The target is a DUF4440 domain-containing protein from Mammaliicoccus.

Target sequence: MTFIKQQFYELEISHLNANNREDKDIILNLLDENFKEIGKSGKIIKKSDIENNSLHTFEYKISEFVTEKIQKGIVLVTYKLFNETDNVTTNRSTLWIRKNSEWKMRFHQGTII

Starting binder sequence: MTREEYEREMERLFAELARRYGISEESKRELRRLLADLLLDADDDESFIEAIRLLREAIRSGDINSLIERLEALIARVRSRDRARQ

In silico complex, binder last:
């Protein structure tokens, strides 16, 4: 795995990690203040929704992981996620932006395939 | 050389460095992060050539701490130039 790819793979794993999703402080720290997600149901989720609600945890497998530098400080990540808990497969996209030498998740979307 | 060609050469040199010396997992993680940052932030051949030179020197010396410090300085210079050009 290339240097760039490995860095964003670790960030995506941190977002998906069950322990991080139960505690939420680590998840909230990964998110930009203007974070938006479009969930697999089509619902829009903002950072405040995550602050006020519990997050689902699940077992998963990742494949087809791709990174693309859009410009300095902006990276697009795409991957396939197989959710082993419900047997649903989604294609995922994440937009990462650099703020104060840290990468923050600006946008995430899952689409059932 | 393209960015991808520079990245491949940096990966080859990093693998040789790690194979030759017992580098802690923490230092490996830090070096990988610094090289990823450089590849994402720099847009000039000179910066990539300098990183490769630093890796080659570390392969000869085994001085991992010096490599980390010099890569940090290189990235800081790259980021400072971007602000000055605005």
């Amino acid at each position: 795995m290339t240097f760039i790819k490995q860095q964003f793979y670790e960030l995506e794993i941190s977002h998906l990690n069950a322990n991080n999703r139960e505690d939420k402080d680590i998840i909230l720290n990964l998110l930009d203040e203007n974070f938006k997600e479009i969930g697999k149901s089509g619902k829009i989720i903002k950072k405040s929704d995550i602050e006020n609600n519990s997050l689902h945890t699940f077992e998963y497998k990742i494949s087809e992981f791709v990174t693309e530098k859009i410009q300095k400080g902006i990276v697009l990540v795409t991957y396939k996620l197989f959710n082993e808990t419900d047997n649903v497969t989604t294609n995922r996209s994440t937009l990462w932006i650099r703020k104060n030498s840290e990468w923050k998740m600006r946008f995430h979307q899952g689409t059932i395939i | 050389m393209t960015r991808e060609e520079y990245e491949r050469e940096m990966e080859r040199l990093f693998a040789e460095l790690a194979r030759r010396y017992g580098i802690s997992e923490e230092s490996k993680r830090e070096l990988r992060r610094l090289l990823a940052d450089l590849l994402l932030d720099a847009d000039d051949d000179e910066s990539f050539i300098e990183a490769i030179r630093l890796l080659r020197e570390a392969i000869r010396s085994g001085d991992i701490n010096s490599l980390i410090e010099r890569l940090e300085a290189l990235i800081a210079r790259v980021r400072s130039r971007d602000r000055a050009r605005q």

All structures and outcomes described here are computed predictions, and none comes from an experiment.

The first trial combines E7D, D37T and L40F. In the starting binder, Glu7 touches target Thr2, Asp37 forms a salt bridge with target Arg98, and Leu40 nestles among target Ile4, Phe8, Lys69 and Trp103. How does the variant fare against the starting design?

It is predicted to fare far worse. No reliable bound arrangement emerges, so there are no new contacts to inspect. A rigid ring may fit poorly where leucine sat, but the loss cannot be assigned to any one replacement.

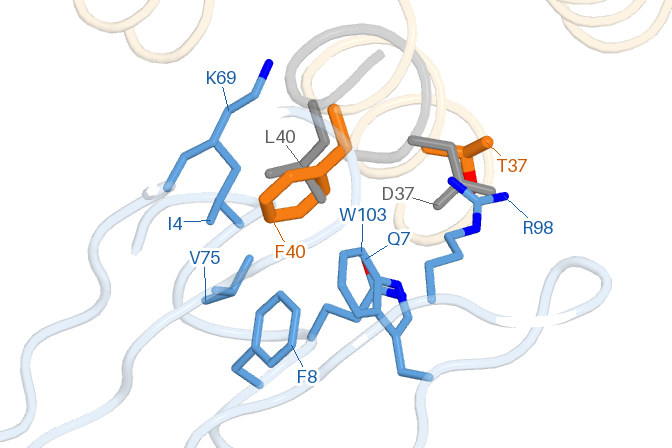
L40F and D37T near target Ile4, Phe8, Arg98 and Trp103, with old side chains in gray, new ones in orange and target residues in blue. The close-ups each come from a single predicted structure, whose polar contacts are dashed; some don't hold up in repeat predictions, and the text doesn't count them.

D37G removes the side chain on binder helix 2 that pairs with target Arg98. Is the variant likely to gain or lose affinity?

Likely neither; predicted affinity holds. Gly37 only grazes target Gln7, while binder Arg79 comes to rest against target Arg98. The salt bridge seems dispensable, or the new contact makes up for it. A tie is not carried forward, so the starting design stays.

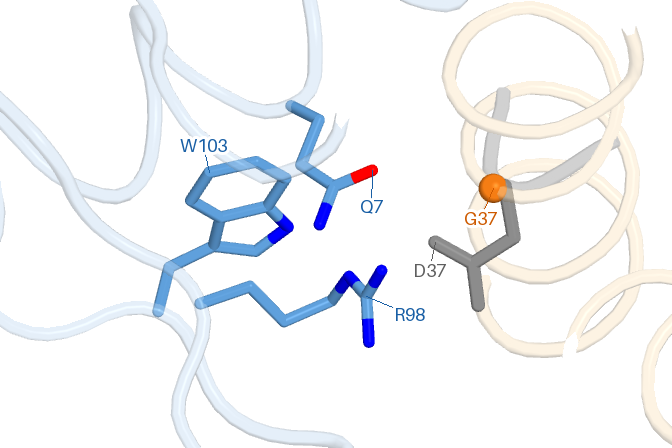
D37G beside target Gln7, Arg98 and Trp103.

L40Y, R79K and D82A come together. Binder Leu40 occupies the patch around target Ile4 and Phe8. On binder helix 4, Arg79 lies near the like charge of target Arg98, and Asp82 pairs with target Lys72. Is binding better or worse than in the best design so far?

Worse, by prediction. Tyr40 leaves target Ile4 and Phe8, lying against Val75, Arg98 and Trp103 and hydrogen-bonding to the Gly73 backbone. Lys79 touches target Ser101 but remains near Arg98. Ala82 has no lasting contact, and target Lys72 also loses its bonds to binder Asp41 and Asp43. Both the altered packing and the release of Lys72 could contribute.

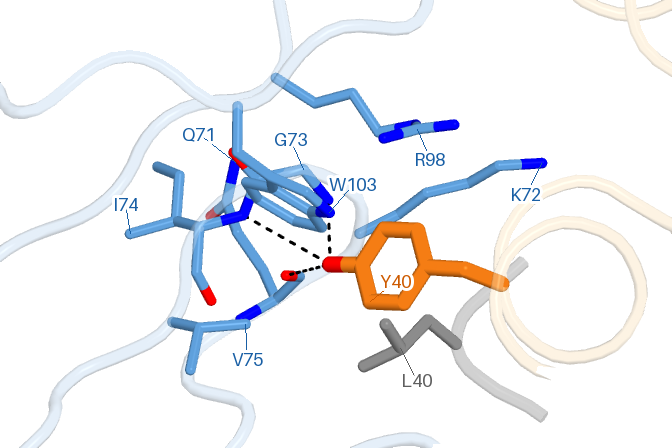
L40Y among target Lys72, Gly73, Val75, Arg98 and Trp103.

E7M puts an uncharged side chain on binder helix 1, where Glu7 leans on target Thr2. How does this variant compare with the best design so far?

It fares about equally in the prediction and is not kept. Met7 touches the same threonine, which suggests that this contact does not need a negative charge.

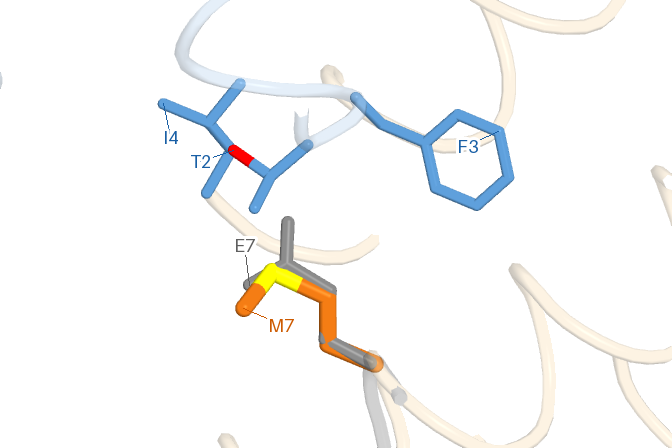
E7M next to target Thr2, Phe3 and Ile4.

Binder Asp41, at the end of helix 2, forms a salt bridge with target Arg98 and a hydrogen bond from its backbone to target Lys72. Is D41H likely to gain or lose affinity?

It is predicted to lose a great deal, and the binder can no longer be placed on the target with confidence. Histidine is bulkier and lacks the negative charge, so it probably cannot stand in for aspartate beside these basic residues.

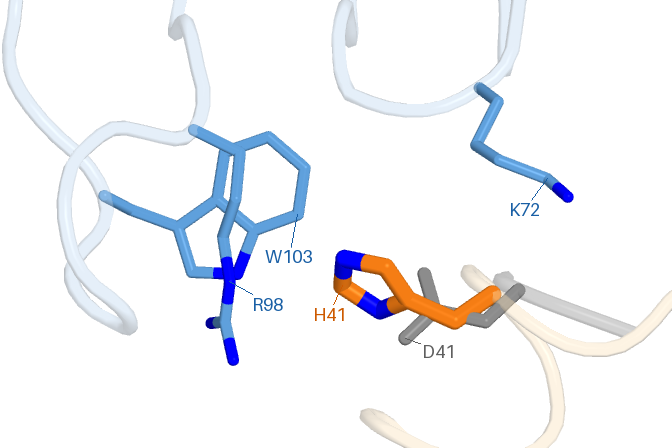
D41H with target Lys72, Arg98 and Trp103.

The next trial joins R8A, M10L and D82N. On the binder, Arg8 has no lasting target contact, Met10 brushes target Phe3, and Asp82 pairs with target Lys72. Do these replacements leave binding better or worse?

Neither; computed binding looks about equal, and the starting design stays. Ala8 and Leu10 behave much like the residues they replace. Asn82 hydrogen-bonds to target Lys72, while the backbone of binder Asp41 lets go of that lysine. The replacements may each be neutral, or their effects may cancel.

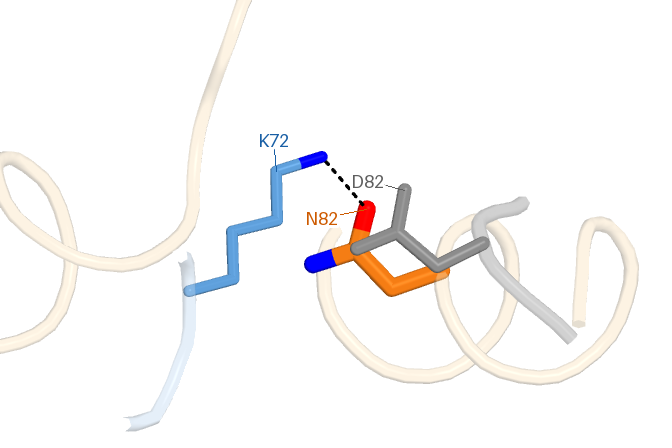
D82N facing target Lys72.

Consider E11A, L40P and D41L together. Binder Glu11 touches target Thr2 and Phe3 and hydrogen-bonds to the Phe3 backbone. Binder Leu40 fills the hydrophobic patch, and its neighbor Asp41 engages target Lys72 and Arg98. How does the variant fare?

It fares far worse in the prediction, with no dependable placement on the target. Proline may distort the end of helix 2, and the other replacements remove polar bonding groups, but their separate costs are unknown.

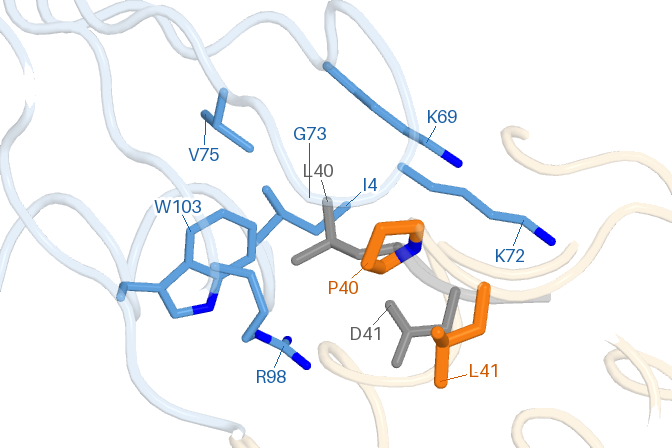
L40P and D41L laid onto the earlier design's pose, near target Ile4, Lys69, Lys72, Arg98 and Trp103.

D37W puts a large aromatic ring in place of binder Asp37, a partner of target Arg98. Should affinity rise or fall?

It is expected to fall. Trp37 rests against target Ser101, while target Lys72 loses its salt bridge to binder Asp43 and its packing with binder Asp82. Since glycine is tolerated here, the added bulk is a likelier cause than the missing charge.

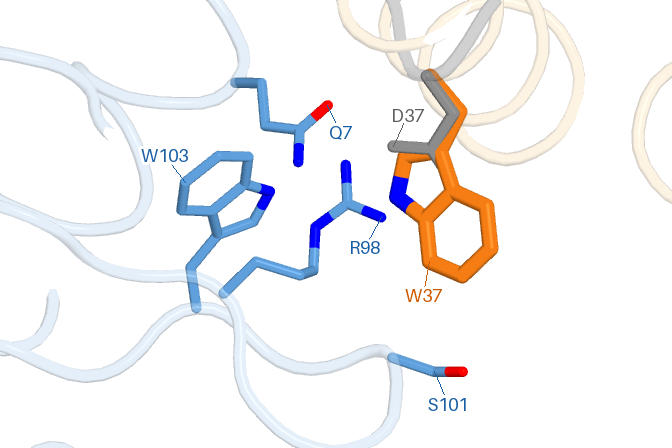
D37W among target Gln7, Arg98, Ser101 and Trp103.

Binder Ala36, on helix 2, sits against target Phe3, Ile4 and Gln7. Does A36E leave binding better or worse than in the best design so far?

Far worse, as modelled, and no convincing complex forms. Glutamate probably brings both too much volume and a charge that is costly to bury against this largely nonpolar surface.

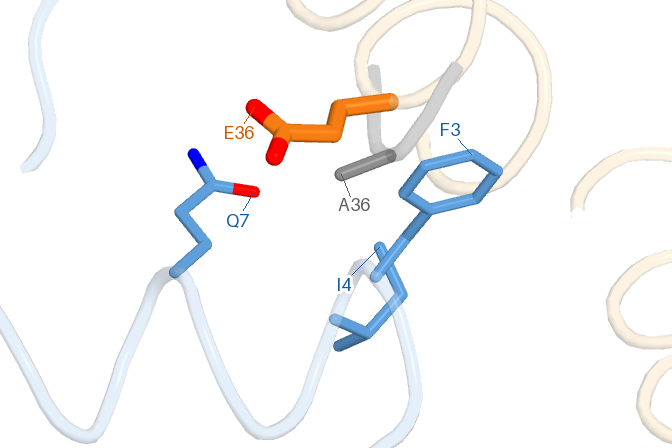
A36E beside target Phe3, Ile4 and Gln7.

A36L replaces the same alanine, next to target Phe3, Ile4 and Gln7, with a larger nonpolar residue. How does this variant fare?

It is predicted to fare worse. Leu36 keeps those neighbors, but contacts farther along the binder rearrange: the backbones of Leu39 and Ala42 bond to target Lys69, Leu40 stops packing against that lysine, and Asp41 loses its backbone bond to target Lys72. Even nonpolar bulk seems to disturb how the helix sits, though it costs less than glutamate.

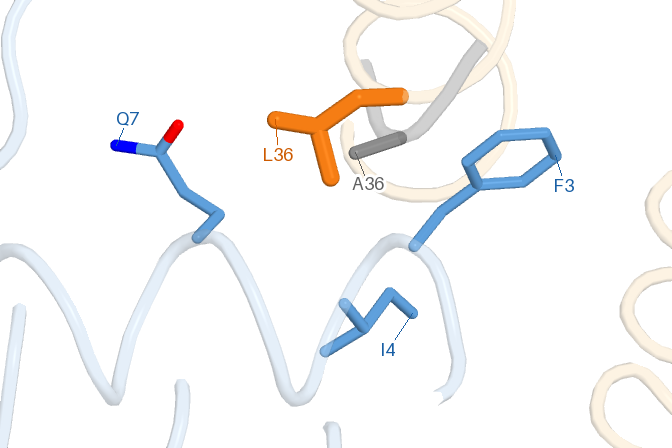
A36L beside target Phe3, Ile4 and Gln7.

Binder Met10, on helix 1, makes only glancing contact with target Phe3. Is M10K likely to gain or lose affinity?

It is likely to lose heavily, and the prediction settles on no clear binding position. So slight a contact does not explain the result. Because leucine is tolerated here in an earlier combination, one possibility is that this position supports the binder's own hydrophobic core, where a charge would be disruptive.

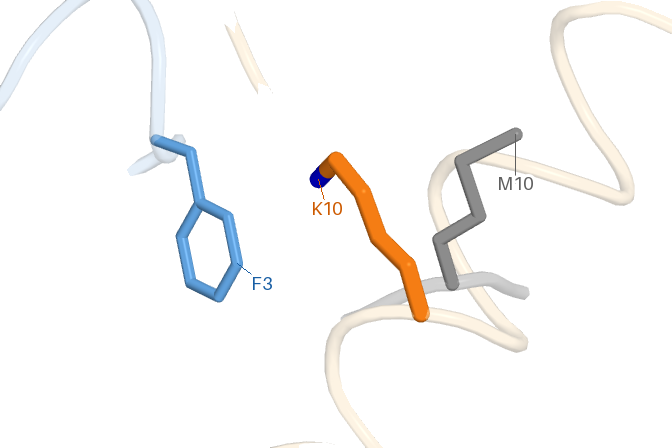
M10K near target Phe3.

D82E lengthens the acidic side chain on binder helix 4 that pairs with target Lys72. Does it leave binding better or worse?

Neither; predicted binding is about equal, and the replacement is not kept. Glu82 retains both the packing and the salt bridge, presumably because the flexible lysine accommodates the extra length.

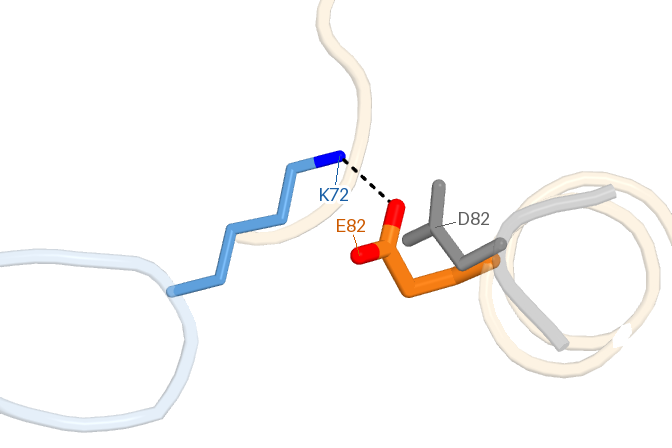
D82E facing target Lys72.

Now take L40E, R79P and D82P. Binder Leu40 contacts target Ile4, Phe8, Lys69 and Trp103, while binder Arg79 lies near target Arg98 and binder Asp82 pairs with target Lys72. How does the variant fare against the best design so far, still the starting sequence?

It fares worse in the prediction, and the binder shifts. Glu40 forms a salt bridge with target Lys69, bonds to the Gly73 backbone and touches Arg98 and Trp103. Neither proline holds a target contact, and binder Leu39 leaves target Phe3 and Ile4. The new polar bonds may not repay the lost hydrophobic packing, and the prolines may also disrupt helix 4.

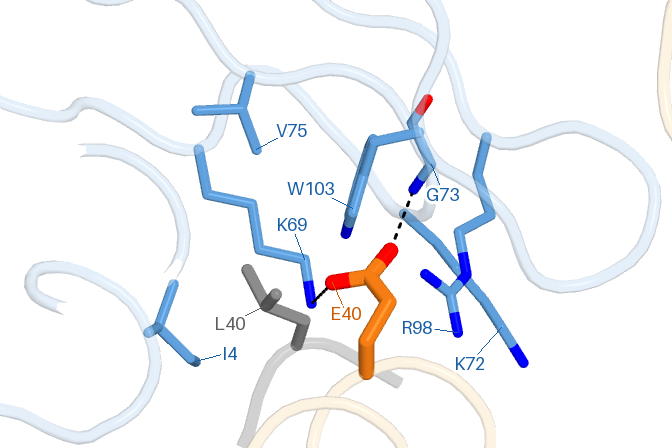
L40E among target Ile4, Lys69, Gly73, Arg98 and Trp103.

Binder Arg33, on helix 2, only just reaches target Gln7. Is R33W likely to gain or lose affinity?

It is predicted to gain affinity, and it becomes the best design so far. Trp33 lies against target Gln7 and Leu11, and binder Arg29 gains a salt bridge with target Glu10. The broad indole ring probably helps by covering nonpolar surface on the target's helix that arginine left unused.

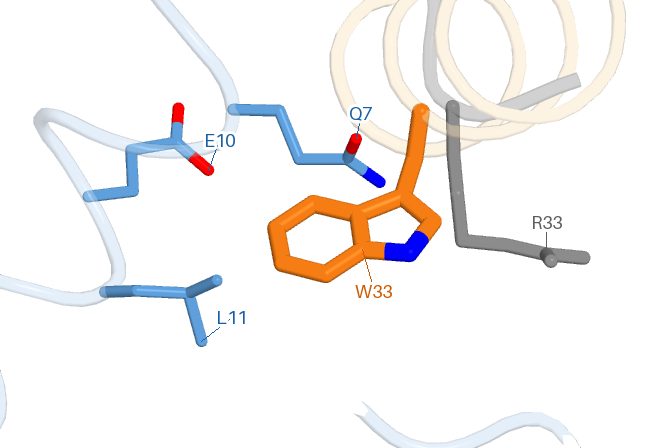
R33W alongside target Gln7, Glu10 and Leu11.

With Trp33 in place, E11M, S47D and R79Q are added. Binder Glu11 touches target Thr2 and Phe3, bonding to the latter's backbone. Binder Ser47, on helix 3, has no lasting target contact, and binder Arg79 hydrogen-bonds to target Ser101 close to the positive Arg98. Is binding better or worse?

Better, by prediction, and all three replacements are carried forward. Met11 rests on target Phe3, Asp47 still makes no stable contact, and Gln79 skims target Arg98. Binder Trp33 now also reaches target Phe8 and Trp103. On binder helix 1, Glu7 moves from target Thr2 to Phe3, Phe14 loses touch with that ring, and Arg3 draws away from target Lys69. Nonpolar packing and reduced charge repulsion are plausible reasons, but no replacement can be credited alone.

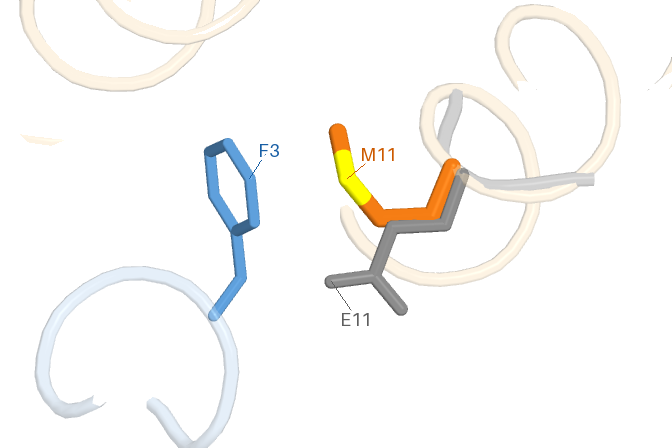
E11M near target Phe3, with the old binder laid onto the new pose.

W33R restores the original arginine where binder Trp33 now contacts target Gln7, Phe8, Leu11 and Trp103. How does this variant fare against the best design so far?

It is predicted to fare worse, so Trp33 stays. Arg33 keeps only the contact with target Gln7. Binder Glu7 and Met11 pick up target Thr2, and binder Phe14 regains target Phe3 as Glu7 leaves it, but these changes apparently do not compensate. The reversal supports the inference that the tryptophan's packing matters.

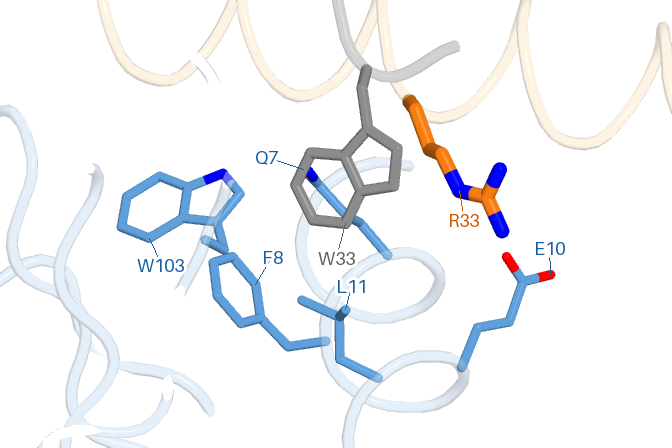
W33R among target Gln7, Phe8, Glu10, Leu11 and Trp103.

D82N is tried alone on the best design so far, in which binder Asp82 lies against target Lys72 and forms a salt bridge with it. Is affinity likely to rise or fall?

It is predicted to rise, and the replacement is kept. Asn82 stays against target Lys72 with a hydrogen bond in place of the salt bridge, and binder Arg3 again approaches the like charge of target Lys69. These contacts do not readily explain the gain. The earlier tie involving D82N comes with other replacements and a different background, so the benefit may depend on context.

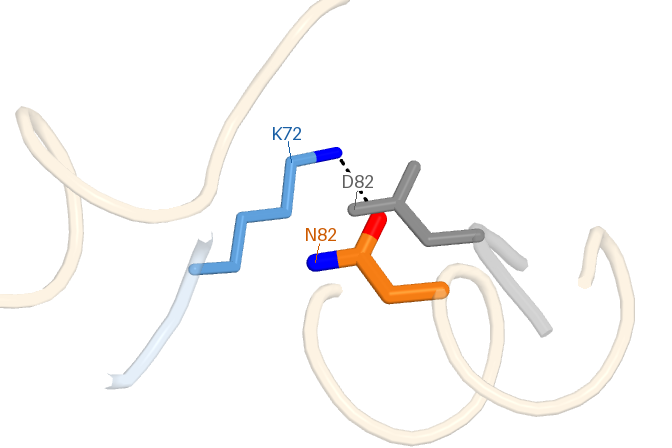
D82N beside target Lys72.

The best design overall carries E11M, R33W, S47D, R79Q and D82N. It is predicted to bind far better than the starting design, and its interface is modelled with confidence.

Final binder sequence: MTREEYEREMMRLFAELARRYGISEESKRELRWLLADLLLDADDDEDFIEAIRLLREAIRSGDINSLIERLEALIARVQSRNRARQ

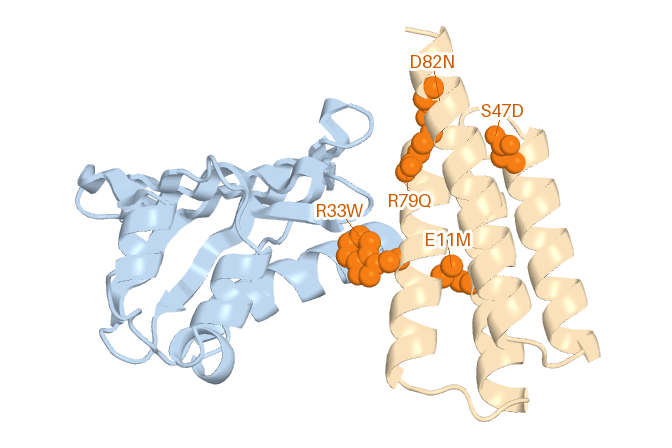
The whole final complex, with the target in pale blue, the binder in pale orange and side chains that differ from the start as orange spheres.

For this target, the predictions favor a binder whose helix 2 covers the nonpolar surface formed by target Phe3, Ile4, Phe8, Leu11 and Trp103. On the binder, that means a large aromatic residue at 33, where tryptophan has the clearest support, and a small one such as alanine at 36. Leucines at 35, 39 and 40 complete the packing, although Leu40 is replaced only in combinations and the other two are untested. On helix 1, a nonpolar residue suits position 10, methionine at 11 belongs to a favorable combination, and position 7 accepts glutamate or methionine.

Beside that surface, target Lys72 and Arg98 are met by acidic or polar partners. The predictions favor keeping binder Asp41, with Asp43 nearby pairing with the lysine, whereas the charge at 37 appears optional. Neutral asparagine is preferred to aspartate at 82 in the final background, and glutamine at 79 avoids a like charge near target Arg98, though its own contribution is not isolated. The predictions disfavor bulk at binder positions 36 and 37, a charge at 10 or 36, histidine at 41, and combinations that replace Leu40 or put proline into the contacting helices.